Client: The target is the N-terminal domain of a PadR transcription regulator from Actinomycetes. Its sequence is: MADSQLRKGVLELIVLASLSRAPAYGGALLQRLENAGMAVSAGTLYPLLNRLKKAGHLAIHWEESPAGPPRKIYTITAAGRSYGERLAGEWRNLAAVVTSHLTALTTDRGDNNAGA

My starting binder is this nanobody: QVQLQESGGGLVQAGGSLRLSCAAAGRTDSLDDMGWFRQAPGKEREFVGTMELSGGDAYYADSVKGRFIISRDNAKNTVYLQMNSLKPEDTAVYYCAAIDEGSDWGDGDVYWGQGTQVTVSS

Here is the predicted structure of the unmutated complex.
């Protein structure tokens, strides 16, 4: 549960970053995230994609599938890139704060926890 | 859960028109898309068209593009398929279908109607 909430907090940024590199349908994006160590369920990812689309940060187009129904291809919009850049800036600030505090957790020898 | 009920099928002469309806009932607030599929005798079920319920965008198979139009009545939770310039090869059982926001047509559970027969005589 704690790991899930930490991952949820950055999932939106990682999704936007992934789609900035290349458009994808939802199944391909699930696989990209899994391969990157950020596995999520379809039940988590598809509502996020829909929310980003409704906010104007993603657009879709339909692509024919040779073996079945068409697929929604998600593409980041200019507004989505701007939003992602803002999130990335916020992440860098947060990451610096977190990193400056991690030494208290990871510098102890033995099995004790120094936790802040 | 969602229940889908098609209506409007029947027999029509080539060149004619029909309008199919699909009423959705149950937990319809979470639906992302509704669409139409068809199955001719001895053939696999094929995609006809889909509509995004939030924005009204529609996408059609090439075989029906320009002849079929999907529209929606939000007040009635109903999607329509207007079929114009019908050809004998359009003869099939037509199925209404829907997907939830946690799914996609290829990646999730699809709700299916019972189907309605459309027969186009030459």
């Amino acid at each position: 549960m704690a790991d899930s909430q930490l991952r949820k907090g950055v999932l939106e940024l990682i999704v936007l970053a992934s789609l900035s590199r290349a458009p994808a349908y939802g199944g391909a994006l699930l696989q990209r995230l899994e391969n990157a160590g950020m596995a999520v369920s379809a039940g988590t990812l598809y509502p996020l994609l829909n929310r980003l689309k409704k906010a104007g940060h993603l657009a879709i187009h339909w692509e024919e599938s040779p073996a079945g129904p068409p697929r929604k291809i998600y593409t980041i919009t200019a507004a989505g890139r701007s939003y992602g850049e803002r999130l990335a800036g916020e992440w860098r600030n947060l990451a610096a704060v977190v990193t400056s505090h991690l030494t208290a957790l990871t510098t102890d020898r033995g099995d004790n926890n120094a936790g802040a | 859960q969602v229940q889908l009920q098609e209506s409007g099928g029947g027999l029509v002469q080539a060149g004619g028109s029909l309008r199919l309806s699909c009423a959705a009932a149950g937990r319809t607030d979470s639906l992302d898309d509704m669409g139409w599929f068809r199955q001719a005798p001895g053939k696999e079920r094929e995609f006809v068209g889909t509509m995004e319920l939030s924005g009204g965008d529609a996408y059609y198979a090439d075989s029906v593009k320009g002849r079929f139009i999907i529209s929606r009545d939000n007040a009635k939770n109903t999607v329509y398929l207007q079929m114009n310039s019908l050809k004998p090869e359009d003869t099939a059982v037509y199925y209404c279908a829907a997907i939830d926001e946690g799914s996609d047509w290829g990646d999730g559970d699809v709700y299916w109607g019972q189907g309605t027969q459309v027969t186009v005589s030459s």

Where does it sit?

Consultant: On a surface that combines the target's helical Tyr46, Asn50 and Lys53, strand residues Trp62, Arg71 and Lys72, and loop residues Pro69 and Pro70. Numbering runs sequentially along each chain, with no antibody scheme. All structures and binding effects here are computed by a model, not measured.

Client: The nanobody's Tyr59, in CDR2, rests on the target's Trp62 and Pro70, while Ser103, in CDR3, grazes target Tyr46. What does Tyr59Leu with Ser103Asp do to affinity?

Consultant: It lowers predicted affinity, so the starting sequence remains the working design. The mutant has no reliable placement on the target, and neither substitution can be blamed individually.

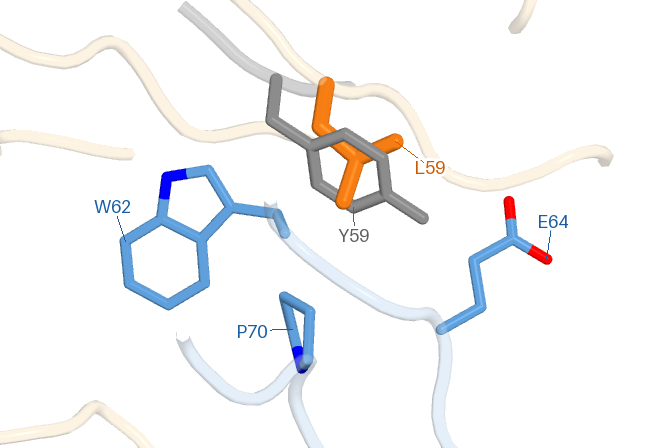
Tyr59Leu near target Trp62, Glu64 and Pro70, with the old side chain gray, the new one orange and target residues blue. Only one of the repeated predictions is pictured each time, with dashes for its possible hydrogen bonds; a bond that most other predictions lack is treated as absent in the text.

Client: Glu52, in CDR2, forms salt bridges with the target's Lys53 and Lys72. Does Glu52Tyr improve recognition?

Consultant: No, predicted recognition is essentially unaffected, and we keep glutamate. The tyrosine hydrogen-bonds to Lys53 and lies against it and target Trp62, perhaps compensating for the salt bridges. The nanobody's Asp107 also loses a hydrogen bond to the backbone of target Gly27.

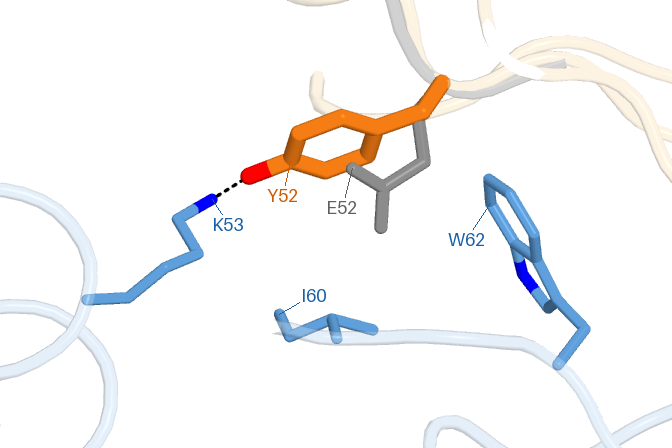
Glu52Tyr near target Lys53, Ile60 and Trp62, with the old binder laid onto the new pose.

Client: Consider Tyr59Ala, removing the ring that meets target Trp62 and Pro70. Does it raise, lower or preserve binding?

Consultant: It preserves predicted binding, and isn't adopted. Alanine still touches Trp62 but misses Pro70, and the bond to target Gly27 goes again. A new salt bridge from the nanobody's Lys65 to target Glu64 may offset these losses.

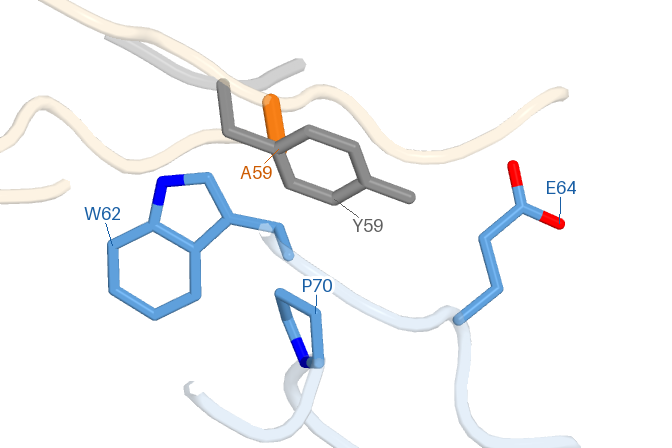
Tyr59Ala beside target Trp62, Glu64 and Pro70.

Client: In CDR3, Glu101 only skims the target's Tyr46, Pro47 and Asn50, and Ser103 skims Tyr46. Should Glu101Leu with Ser103Asp be avoided?

Consultant: Yes, predicted binding drops, and the model cannot settle on a pose. Both weakened mutants contain Ser103Asp, which makes it a suspect, but neither isolates it.

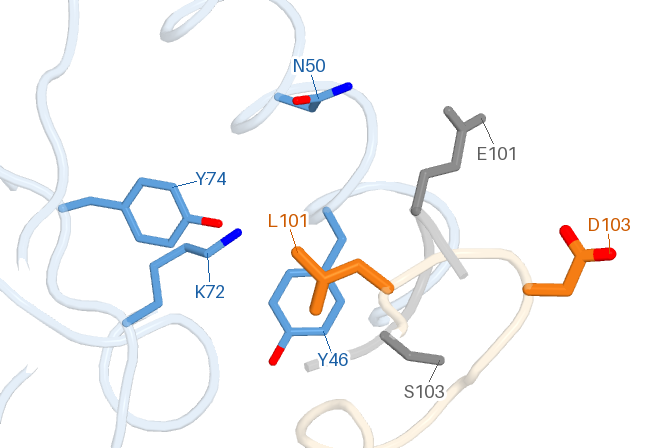
Glu101Leu and Ser103Asp with target Tyr46, Asn50, Lys72 and Tyr74.

Client: What does Glu101Pro, at that same lightly touching position, do to affinity?

Consultant: It raises predicted affinity greatly, and this becomes the working design. Proline sits against target Asn50. The nanobody's Ser103 now rests on target Tyr46 and makes a backbone hydrogen bond to Lys72, while its Asp32 pairs with target Lys54. Proline restricts the backbone, so it may hold CDR3 in a shape that suits this surface.

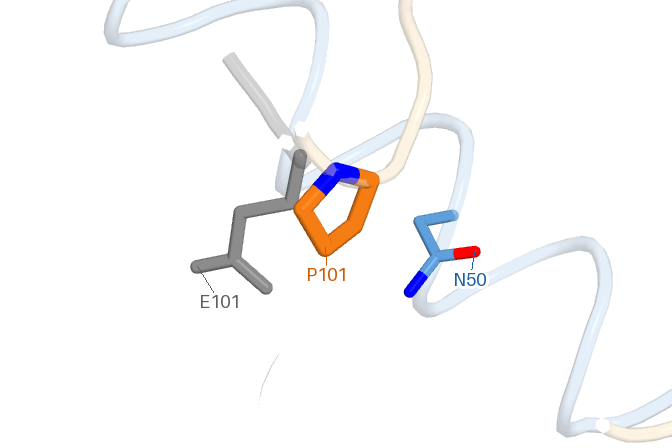
Glu101Pro next to target Asn50.

Client: Thr50, in CDR2, leans on the target's Trp62. Does Thr50Ala improve recognition?

Consultant: No, predicted recognition worsens sharply. Alanine makes no lasting contact, and salt bridges from the nanobody's Asp32 to target Lys54 and from its Asp107 to target Arg71 disappear. Threonine probably supplies the bulk needed to reach the tryptophan ring, so it stays.

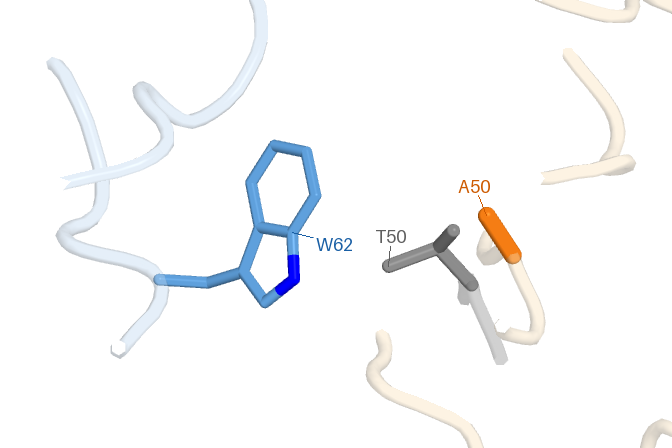
Thr50Ala beside target Trp62.

Client: Consider Gly108Ser, at a CDR3 position with no persistent target contact. Does it raise, lower or preserve binding?

Consultant: It preserves predicted binding, and we retain glycine. Serine doesn't engage the target either. The bridge from Asp32 to target Lys54 goes here too, suggesting that it matters little.

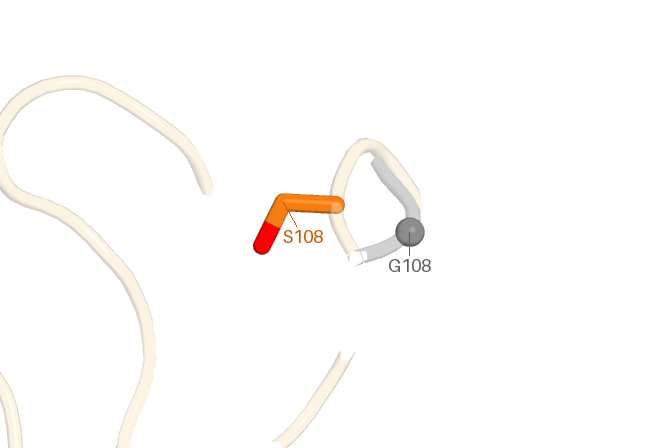
Gly108Ser, with no target residue close enough to be drawn.

Client: Ser103 now contacts target Tyr46 and Lys72, and Trp105, also in CDR3, lies against target Trp62 and Pro69. Should Ser103Tyr with Trp105Tyr be avoided?

Consultant: Yes, predicted binding falls steeply, leaving no trustworthy pose. One side chain grows and the other shrinks, and this mutant alone cannot say which matters.

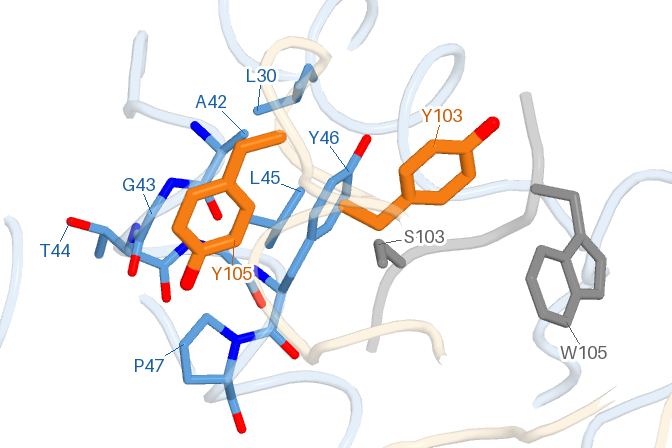
Ser103Tyr and Trp105Tyr laid onto the earlier design's pose, with target residues including Leu30, Ala42 and Tyr46.

Client: Asp107, in CDR3, touches and hydrogen-bonds to target Tyr46 and forms a salt bridge with Arg71. What does Asp107Tyr do to affinity?

Consultant: It lowers predicted affinity severely, and the binder's position becomes uncertain. A compact carboxylate can accept a hydrogen bond and pair with arginine at once; a bulky, neutral ring probably cannot fill that role.

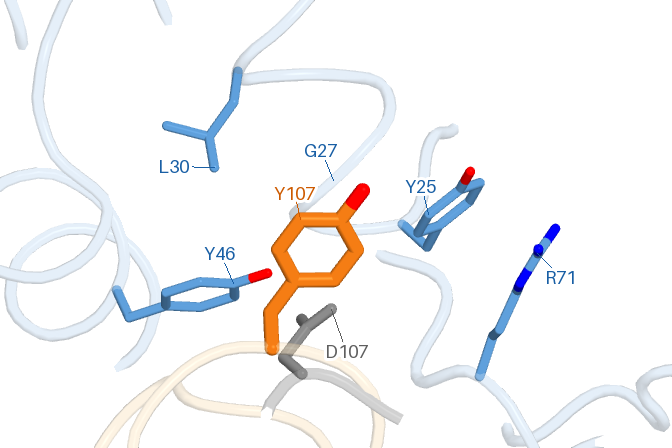
Asp107Tyr among target Tyr25, Gly27, Leu30, Tyr46 and Arg71.

Client: Asp33, in CDR1, forms a salt bridge with the target's Lys72. Does Asp33Gln improve recognition?

Consultant: No, predicted recognition worsens, so aspartate stays. Glutamine lies against target Trp62 and the pose shifts. The nanobody's Asp32 takes over Lys72 and its Phe47 reaches target Gly68 and Pro69, but Pro101 leaves target Asn50. That rearrangement may cost more than it gains.

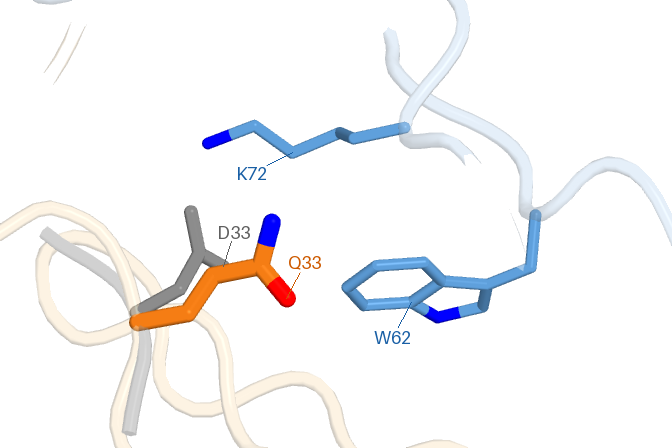
Asp33Gln near target Trp62 and Lys72, with the old binder laid onto the new pose.

Client: Consider Ser103Arg, where serine rests on target Tyr46 and bonds through its backbone to Lys72. Does it raise, lower or preserve binding?

Consultant: It raises predicted binding and joins Pro101 in the working design. Arginine keeps the same partners, so the contacts don't explain the gain. Possibly its long, flexible chain covers Tyr46 better.

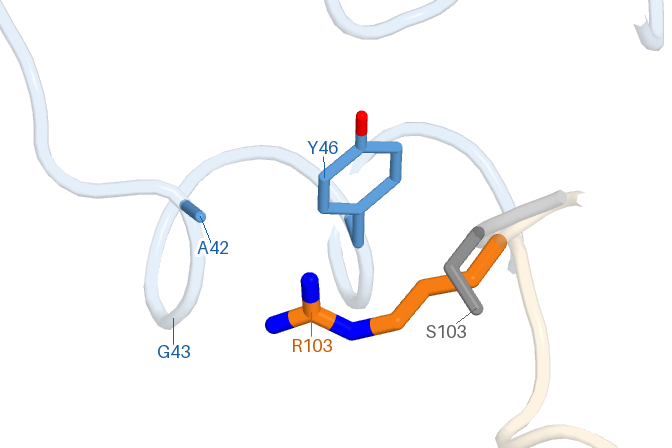
Ser103Arg beside target Ala42, Gly43 and Tyr46.

Client: Tyr59 meets target Trp62 and Pro70. Asp104, in CDR3, now nestles against target Trp62, Arg71 and Lys72, with a salt bridge to Arg71 and a hydrogen bond to the Lys72 backbone. Should Tyr59Arg with Asp104Lys be avoided?

Consultant: Yes, predicted binding drops heavily, and no dependable pose emerges. Reversing a charge beside two basic residues is a plausible cause, though the pair doesn't separate the effects.

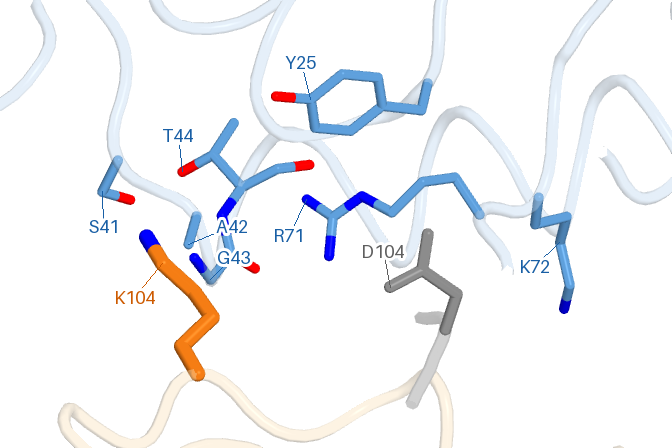
Asp104Lys laid onto the earlier design's pose, with target residues including Tyr25, Arg71 and Lys72.

Client: Glu52 currently pairs with target Lys53, and Trp105 lies against target Trp62 and Pro69. What does Glu52Asn with Trp105Tyr do to affinity?

Consultant: It raises predicted affinity, and both enter the working design. Asparagine only brushes Lys53, while tyrosine keeps both of tryptophan's partners. The contacts offer no clear reason, and neither substitution earns the credit alone. Evidently the salt bridge is dispensable and the smaller ring acceptable here.

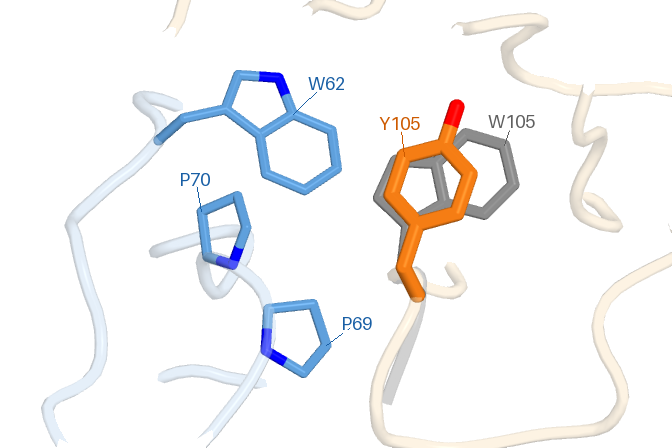
Trp105Tyr with target Trp62, Pro69 and Pro70.

Client: Tyr59 still spans target Trp62 and Pro70. Does Tyr59Arg by itself improve recognition?

Consultant: No, predicted recognition worsens, so tyrosine stays. Arginine keeps Trp62 and loses Pro70. Alanine lost that contact without penalty in an earlier design, so the trouble may instead be a long, charged chain in a largely nonpolar spot.

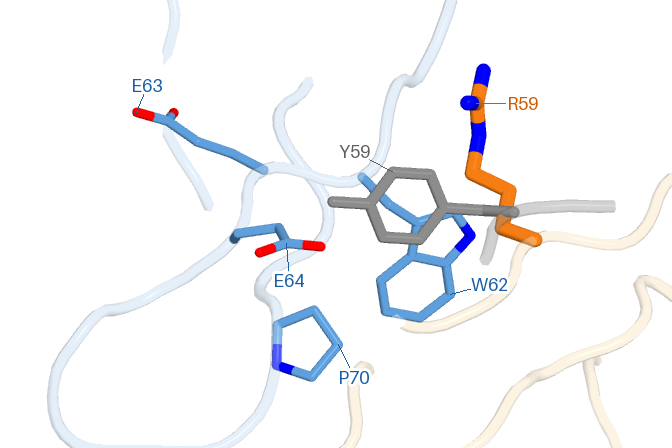
Tyr59Arg near target Trp62, Glu63, Glu64 and Pro70.

Client: Consider Arg103Tyr, replacing the residue that contacts target Tyr46 and Lys72. Does it raise, lower or preserve binding?

Consultant: It lowers predicted binding drastically, with no convincing pose. A rigid ring may not fit where small serine and flexible arginine do. This also points to Tyr103 as the likely problem in its earlier pairing with Trp105Tyr.

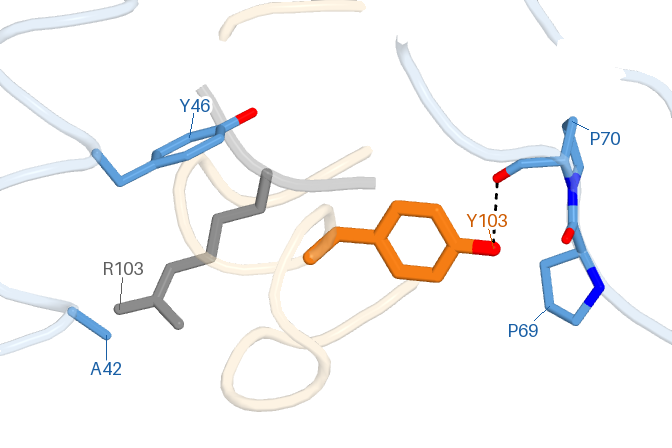
Arg103Tyr with target Ala42, Tyr46, Pro69 and Pro70.

Client: Gly102, in CDR3, makes a backbone hydrogen bond to the target's Tyr74. Should Gly102Phe be avoided?

Consultant: Yes, predicted binding plunges, and the model cannot place the nanobody reliably. Glycine probably lets the loop approach closely or bend in a way that phenylalanine prevents.

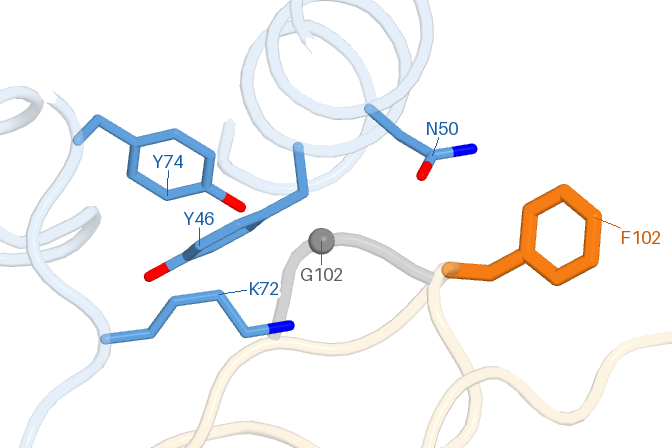
Gly102Phe laid onto the earlier design's pose, near target Tyr46, Asn50, Lys72 and Tyr74.

Client: What does Arg103Val do to affinity, given arginine's contacts with target Tyr46 and Lys72?

Consultant: It lowers predicted affinity greatly. Valine keeps both the Tyr46 contact and the backbone bond to Lys72, so lost partners don't explain it. Branching next to the backbone may suit this loop poorly, as serine and arginine both lack it.

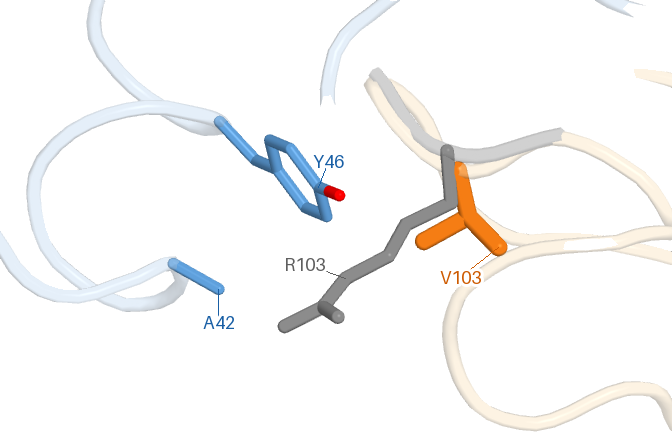
Arg103Val beside target Ala42 and Tyr46.

Client: Asp32, in CDR1, now forms a salt bridge with target Lys72, while Ser54, in CDR2, has no stable contact. Does Asp32Glu with Ser54Arg improve recognition?

Consultant: No, predicted recognition is much worse and the pose is unresolved. The longer acid might misplace the bridge, or arginine might be repelled by the target's lysines; the two cannot be separated.

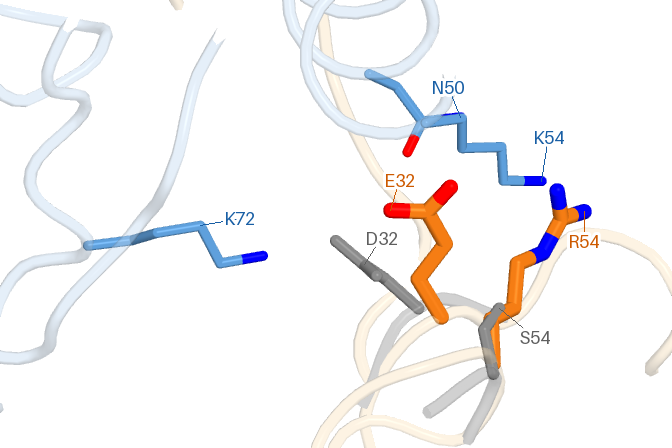
Asp32Glu and Ser54Arg laid onto the earlier design's pose, near target Asn50, Lys54 and Lys72.

Client: Which design comes out best?

Consultant: The one carrying Glu52Asn, Glu101Pro, Ser103Arg and Trp105Tyr. It is predicted to bind far better than the start, with a confidently modelled interface. Its sequence is: QVQLQESGGGLVQAGGSLRLSCAAAGRTDSLDDMGWFRQAPGKEREFVGTMNLSGGDAYYADSVKGRFIISRDNAKNTVYLQMNSLKPEDTAVYYCAAIDPGRDYGDGDVYWGQGTQVTVSS

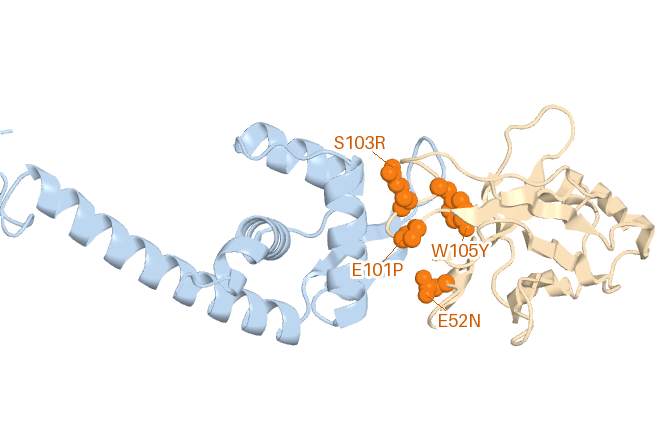
The final complex, with the target pale blue, the binder pale orange and side chains that differ from the start as orange spheres.

Client: So what does this target want from a binder?

Consultant: The predictions favor a closely fitted CDR3: proline at 101 against target Asn50, glycine at 102 bonding to Tyr74, arginine at 103 along Tyr46, and an aromatic at 105 against Trp62 and Pro69. Backbone hydrogen bonds from the nanobody's Arg103 and Gly106 reach target Lys72 and Arg71.

They also favor short acids, with Asp104 at target Arg71 and Lys72, Asp107 at Tyr46 and Asp32 at Lys72, although positions 32 and 104 change only in pairs. Asp33 is worth keeping too. The nanobody's Thr50 and Tyr59 cover target Trp62, and its framework Phe37 and Phe47 meet Pro69 and Pro70. Positions 52 and 108 look more forgiving.

The predictions argue against aromatic rings at 102, 103 or 107, valine at 103, alanine at 50, glutamine at 33 and arginine at 59. Aspartate at 103 and lysine at 104 remain suspect, though neither is tested alone.